A phenylalanine stands exposed on a helix of the target, a bacterial DUF721 domain-containing protein, with an isoleucine beside it and a glutamate about a turn away on either side. What should an antibody Fv offer such a surface?

Target: MKLNQQLNLKEVLLAALKSKLNSSDYCALLLYEKWESICGKEISEKTKPKSLYKNVLTVSVENPVLIFELGFIKNEFITKINEFFSSEINGLHLDKTIKIKNIRFVNK

Starting Fv: VH: EVQLVESGGGLVQPGGSLRLSCAASGFIFSDYSMHWVRQAPGKGLEWVAYISGNGGTTYYADSVKGRFTISADTSKNTAYLQMNSLRAEDTAVYYCAREILGNRNLGFAYWGQGTLVTVSS VL: DIQMTQSPSSLSASVGDRVTITCRASQSIGNKLAWYQQKPGKAPKLLIYSATYLLSGVPSRFSGSRSGTDFTLTISSLQPEDFATYYCQQYKTKPLTFGQGTKVEIK

Computed backbone of the complex, before any changes:
């Protein structure tokens, strides 16, 4: 009962936020909610999507060494994030194709 | 930056022993698995051995099992390959290698420059 | 053990050519495949992991693909710095295994 109500309320909140946020802020929110499923547990525990501006995603990272390693595999994340956005169009959470061109990894 | 530096190669007679070292820097050593890969002159790459970051799990290629022992000293950020009962076919350049992101093997992005082991009478 | 059969063993090509190298796994490895480039006297350099993902900093003329247990490395327009030996490597299960290599030579 309570768990099902929480899931329903989360979906209602997301729909309300879709109508009230600009496209970039809503996309950043969707990424935040699904971050572990996009990048895996190990990476999601040490990183957070912060903002999306002009097709560039800013991601905060726990320490400087990890910034370099994540930069090394940046193309994987760009692909996965864009696949996620494409699937959210099919899931009716997005009205238009949204793609990122790049990721900036920043400390904290 | 991640660096791996092998040492300890040289000329040794068949049946002899040699210990290779892989000095590591630029990452938390115990978070990553370490591998040894060798390449005989003019030949392809052959994976040799693996040790987990916590030192609890090792694996060996069948060609070296029982003769080689991989180990690590976390306090020195160094992995070792103890090679006993060496044979002519063990002649190779030996590389240490580390994968991208320690809990996933995504291929070896970091390699040392290699150390030559020659087993000859 | 999983054997990786790589073909061709060598090829000759000119600058600007499209080059294709294939690698077949003896059993399913999913996408757990990497491609390496090695120049004489140097350690191998990782180009592609998970069959298709290009490491950042690797030129976009390199690409990887998978069809079942068949994997392909493609160089769309060969450059002078691409003359090297290429290896595939499975990392699904230990022992980790490499293909025998493909030497790409100037024609």
């Amino acid at each position: 009962m309570k768990l099902n109500q929480q899931l329903n309320l989360k979906e209602v909140l997301l729909a309300a936020l879709k109508s009230k946020l600009n496209s970039s802020d809503y996309c950043a929110l969707l990424l935040y909610e699904k971050w572990e499923s996009i990048c895996g547990k190990e990476i999601s525990e040490k990183t957070k999507p912060k903002s999306l501006y002009k097709n560039v995603l800013t991601v905060s990272v726990e320490n400087p060494v990890l910034i370099f390693e994540l930069g090394f595999i940046k193309n994987e994340f760009i692909t996965k994030i864009n696949e996620f956005f494409s699937s959210e169009i099919n899931g009716l959470h997005l009205d238009k194709t949204i793609k990122i061109k790049n990721i900036r990894f920043v400390n904290k | 930056e991640v660096q791996l530096v092998e040492s300890g190669g040289g000329l040794v007679q068949p049946g002899g022993s040699l210990r290779l070292s892989c000095a590591a820097s630029g990452f938390i050593f115990s978070d990553y698995s370490m591998h040894w890969v060798r390449q005989a002159p003019g030949k392809g790459l052959e994976w040799v051995a693996y040790i987990s970051g916590n030192g609890g799990t090792t694996y060996y290629a069948d060609s070296v099992k029982g003769r080689f022992t991989i180990s690590a000293d976390t306090s020195k950020n160094t992995a070792y390959l103890q090679m006993n009962s060496l044979r002519a076919e063990d002649t190779a350049v030996y590389y240490c290698a580390r994968e991208i992101l320690g809990n996933r093997n995504l291929g070896f992005a970091y390699w040392g420059q290699g150390t030559l082991v020659t087993v000859s009478s | 053990d999983i054997q990786m059969t790589q073909s061709p063993s060598s090829l000759s090509a000119s600058v600007g050519d499209r080059v294709t190298i294939t690698c077949r796994a003896s059993q399913s490895i999913g996408n757990k495949l990497a491609w390496y480039q090695q120049k004489p006297g140097k350690a191998p350099k990782l180009l592609i992991y998970s069959a298709t993902y290009l490491l950042s900093g690797v030129p976009s003329r390199f690409s990887g693909s998978r069809s079942g247990t068949d994997f392909t490395l493609t160089i769309s327009s060969l450059q002078p710095e691409d003359f090297a030996t290429y290896y595939c490597q499975q990392y699904k299960t230990k022992p980790l295994t490499f293909g025998q290599g493909t030497k790409v030579e100037i024609k």

Every structure and every judgement about binding here is computed, and none has been measured. Numbering runs sequentially along each chain; antibody residues carry VH or VL, and all others belong to the target. The phenylalanine is F72, and its neighbours are I73, E69 and E76. Each candidate is built from and compared with the template, the best design so far.

## VH positions 100 and 104

What happens when VH I100V and VH R104S shorten two side chains in CDR-H3?

Result: Predicted binding is much weaker. In the template, VH I100 rests against I73, and VH R104 forms a salt bridge with E76 despite the nearby positive charge of K80. Valine offers less surface and serine has no charge, so either could be costly. The candidate cannot be placed reliably, leaving its contacts unknown.

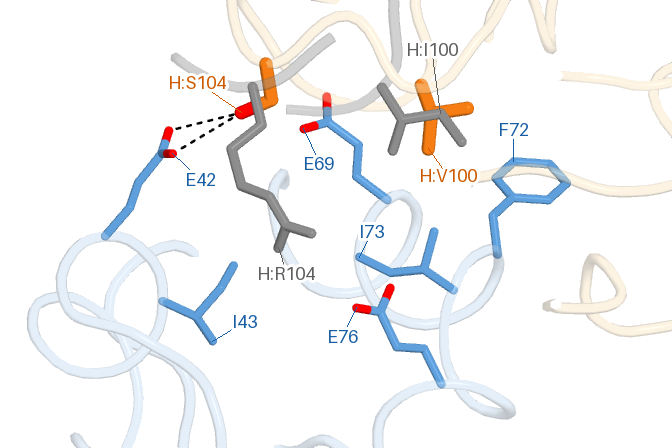
VH R104S and VH I100V near I73 and E76, with old side chains gray, new ones orange and target residues blue. Dashes in these pictures mark polar contacts in a single prediction; some don't hold up in repeat predictions, and the text doesn't count them.

## Two tyrosines

Can VH Y32W and VL Y49N stand in for two tyrosines?

Result: The candidate scores far below the template. VH Y32 hydrogen-bonds to E69, while the framework residue VL Y49 lies against I73 and E76 and hydrogen-bonds to the latter. No dependable complex emerges, but tryptophan lacks the hydroxyl, and asparagine probably cannot match a ring's reach.

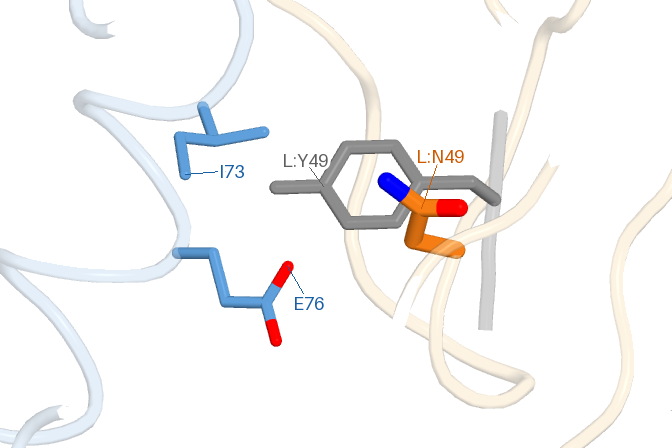
VL Y49N beside I73 and E76.

## An arginine and a leucine

How about VH R104F together with VL L55A?

Result: Modelled binding is far weaker, and the pose is uncertain. Phenylalanine cannot reproduce the salt bridge from VH R104 to E76, and alanine removes most of the side chain that VL L55 sets against F72. Either loss could explain the drop.

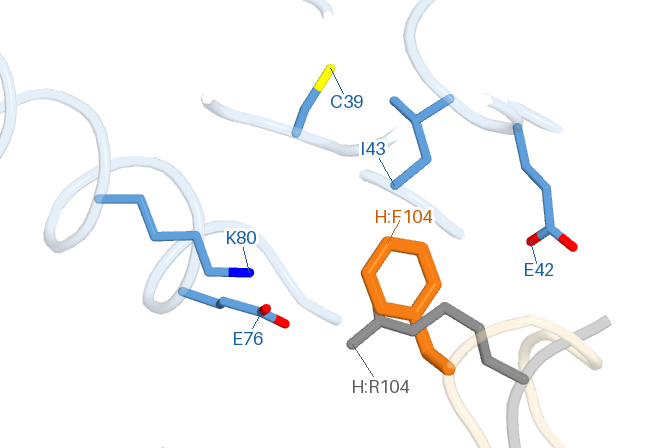
VH R104F laid onto the template's pose, near E42, E76 and K80.

## Two small polar residues

What follows from VH N103I and VL S56K?

Result: This pair lands far below the template. VH N103 hydrogen-bonds to E42, and VL S56 sits against F72, bonding to the backbones of G71 and F72. Isoleucine's side chain cannot hydrogen-bond, and lysine may be too long for so close an approach, though there is no trustworthy pose to check.

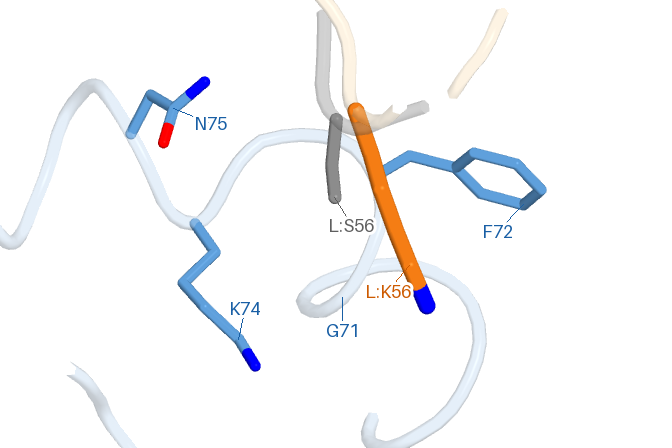
VL S56K beside G71, F72, K74 and N75.

## VH position 101 and VL position 53

Suppose we make VH L101H and VL Y53F: which way does the prediction move?

Result: Expected binding is much weaker, with no settled placement. VH L101 touches I73, and VL Y53 lies along E76 and T79. A polar histidine may suit I73 poorly, while phenylalanine gives up a hydroxyl in polar surroundings.

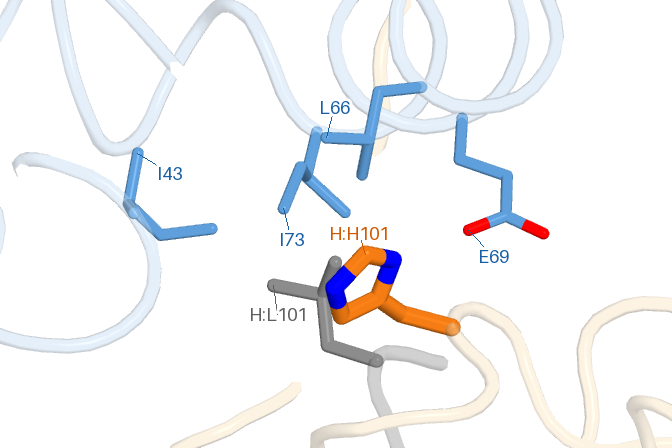
VH L101H among I43, L66, E69 and I73.

## Tyrosines in CDR-H1 and CDR-L2

What do the polar replacements VH Y32N and VL Y53R bring?

Result: The candidate scores below the template. Asparagine may fall short of E69, which VH Y32 reaches. Arginine could in principle pair with E76, but it replaces the ring lying on E76 and T79 and brings positive charge near K80. The model is too uncertain to say what matters most.

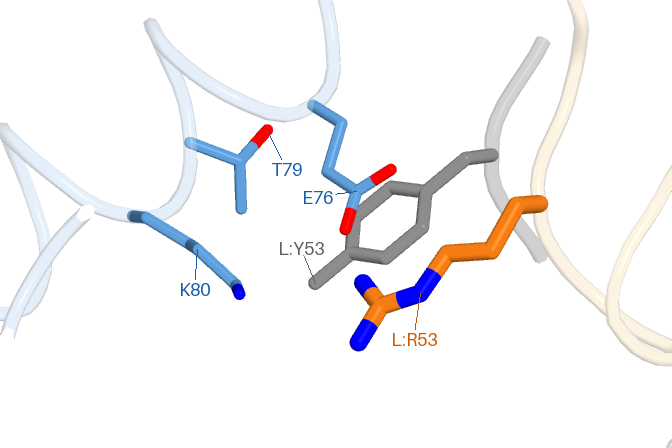
VL Y53R near E76, T79 and K80.

## Familiar replacements, new pairing

How do VH N103I and VL Y53F behave together?

Result: Predicted binding is weaker, and no reliable pose appears. The pair removes an amide beside E42 and a hydroxyl beside E76 and T79. Each replacement fares worse with its earlier partner, hinting that VL S56K and VH L101H carry costs of their own.

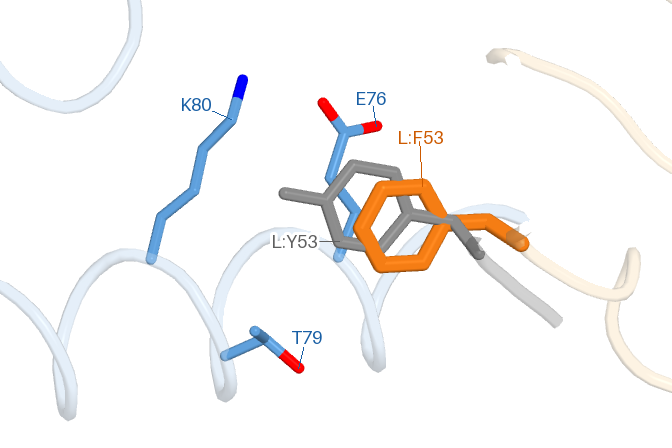
VL Y53F near E76, T79 and K80.

## The base of CDR-H3

What does extra bulk from VH A109L and VH Y110W do?

Result: Predicted binding is stronger, and both replacements enter the template. Both positions still touch F72, and VH W110 also reaches F68. Elsewhere, VH R104 gains contact with I43 and VL S56 adds a hydrogen bond to the F72 backbone, while the bonds from VH Y32 to E69 and VH N103 to E42 disappear. Fuller burial of the aromatic patch plausibly outweighs those losses, although neither replacement can claim the gain alone.

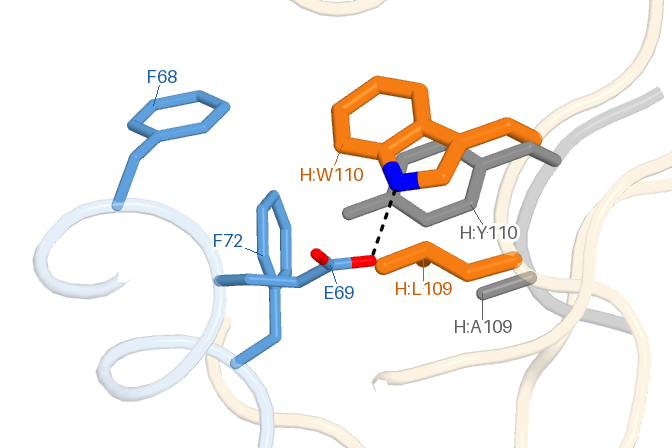
VH Y110W and VH A109L beside F68, E69 and F72.

## Around I73

Where do VH L101T and VL Y49R take the new template?

Result: Computed binding becomes far weaker. VH L101 now rests on E69 and I73, and VL Y49 covers I73 while bonding to E76. The candidate has no convincing pose, but a short threonine and a charged arginine would both be expected to shelter I73 less well.

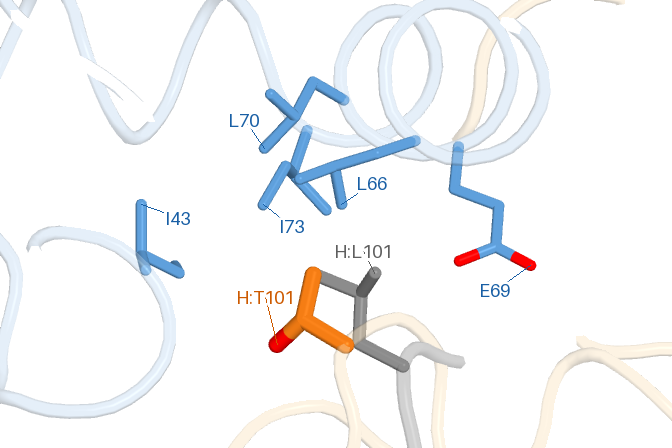
VH L101T with E69, L70 and I73.

## An isomer and a ring

How much difference do VH L109I and VL Y53H make?

Result: The candidate falls far below the template and cannot be positioned with confidence. Isoleucine branches nearer the backbone than VH L109 and may fit F72 differently. Histidine offers E76 and T79 a smaller ring than VL Y53. The contacts alone do not explain so large a drop.

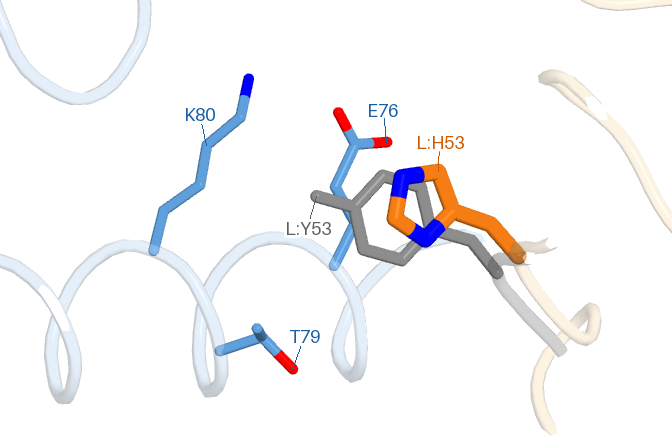
VL Y53H beside E76, T79 and K80.

## Around E76

What would you expect from VH R104M with VL Y49E?

Result: Modelled binding is much weaker, and the new contacts are unresolved. In the template, VH R104 touches I43 and pairs with E76, to which VL Y49 also hydrogen-bonds. Removing a positive charge and adding a negative one probably turns attraction to E76 into repulsion.

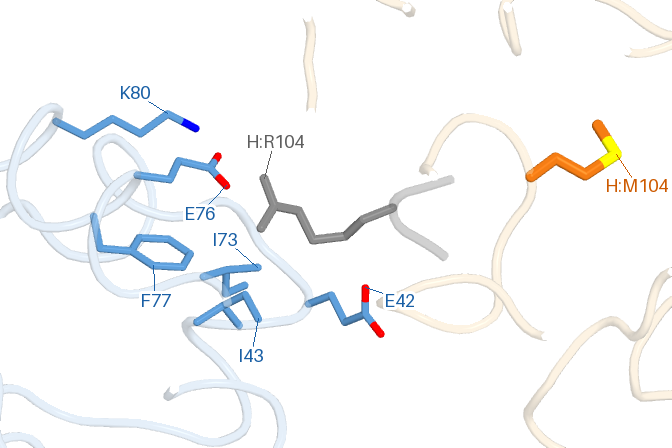
VH R104M laid onto the template's pose, near I43, E76 and K80.

## VH position 103 and VL position 56

And if the replacements are VH N103R and VL S56N?

Result: The candidate scores above the template and takes its place. Where VH N103 only grazes E42, VH R103 lies against it and makes a backbone hydrogen bond. VL N56 keeps the bond to G71 and the backbone-to-backbone bond with F72, loses serine's additional bond to F72, and reaches K74. VH W110 also gains E69, while VH R104 leaves I43. Compared with the earlier isoleucine and lysine, this pair may benefit from staying polar near E42 and compact near G71.

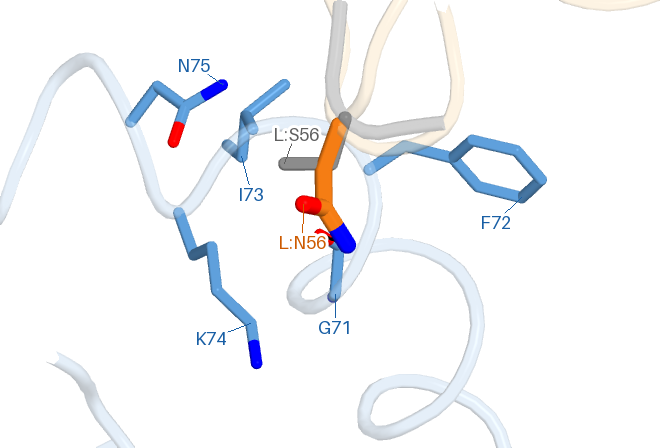
VL S56N beside G71, F72 and K74.

## CDR-H3 and CDR-L3

What comes of combining VH L101Y with VL Y91S?

Result: Predicted binding is stronger, so both are carried forward. VH Y101 retains leucine's contact and backbone hydrogen bond with E69, and trades L70 for I43 and L66. VH R103 now bonds to the backbone of C39 and takes over the salt bridge with E76 from VH R104, which is no longer close to K80. The large ring seems to suit this hydrophobic patch. Neither VL Y91 nor VL S91 steadily touches the target, but that replacement could contribute indirectly.

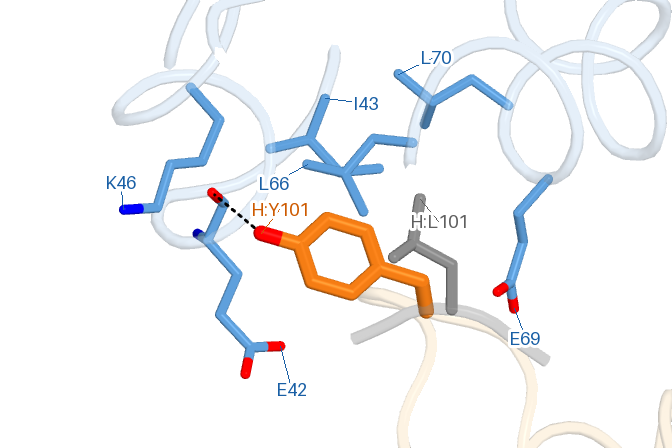
VH L101Y among I43, L66, E69 and L70.

## A charge reversal and a reversion

Where does VH E99R with VL N56S leave us?

Result: The candidate scores about level with the template, which stays unchanged. VH E99 hardly meets E69, whereas VH R99 forms a salt bridge with E42. VL S56 trades packing against K74 for further hydrogen bonds to the target's backbone. VH V2, VH Y101 and VH G102 gain contacts too, but VH R104 loses its own salt bridge with E42, and VH Y101 its bond to E69. Gains and losses apparently cancel.

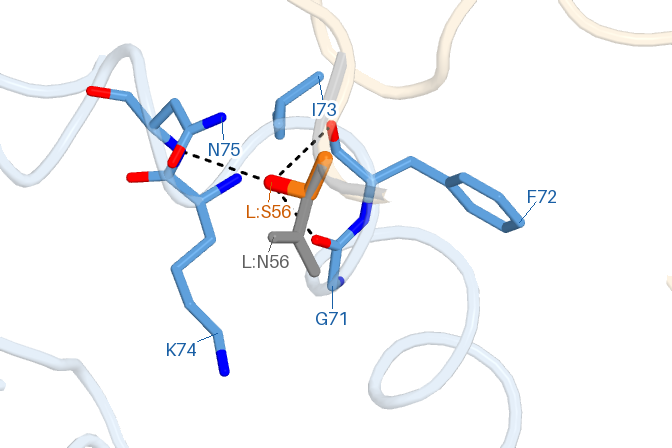
VL N56S beside G71, F72, K74 and N75.

## Two leucines

What is the effect of VH L109K and VL L54S?

Result: Expected binding is far weaker, with no credible pose, and the template stands. VH L109 lies against E69 and F72; lysine might pair with the glutamate, but its charge may be costly to bury there. VL L54 bonds to N75 through backbone, which serine could also do, so that contact offers no clear explanation.

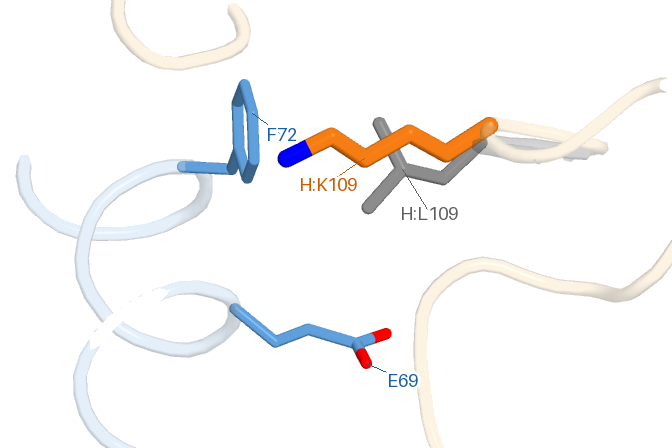
VH L109K laid onto the template's pose, beside E69 and F72.

## What does this target want?

The best design overall carries VH L101Y, VH N103R, VH A109L, VH Y110W, VL S56N and VL Y91S. It scores far above the start, and its interface is predicted with moderate confidence.

Final Fv: VH: EVQLVESGGGLVQPGGSLRLSCAASGFIFSDYSMHWVRQAPGKGLEWVAYISGNGGTTYYADSVKGRFTISADTSKNTAYLQMNSLRAEDTAVYYCAREIYGRRNLGFLWWGQGTLVTVSS VL: DIQMTQSPSSLSASVGDRVTITCRASQSIGNKLAWYQQKPGKAPKLLIYSATYLLNGVPSRFSGSRSGTDFTLTISSLQPEDFATYYCQQSKTKPLTFGQGTKVEIK

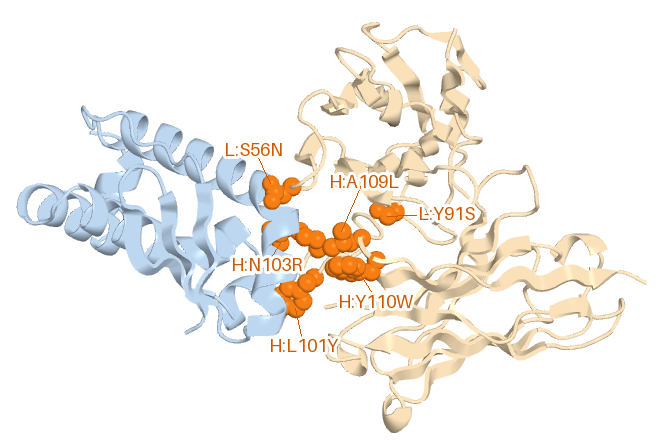
The final complex, with the target pale blue, the binder pale orange and side chains that differ from the start as orange spheres.

The predictions favor generous hydrophobic cover: VH L109, VH W110 and VL L55 around F72, VH I100 and VL Y49 on I73, and VH Y101 reaching I43 and L66. They favor arginines facing the glutamates, with VH R98 at E69, VH R103 at E76 and VH R104 at E42. They also prefer tyrosines at VL positions 49 and 53 beside E76, and a compact hydrogen-bonding residue, asparagine or serine, at VL position 56.

Because the replacements come in pairs, individual warnings remain inferences. Still, the predictions argue against trimming the cover on F72 and I73, putting charge at VL position 49 or VH position 109, and giving up VH R104 or VL Y53.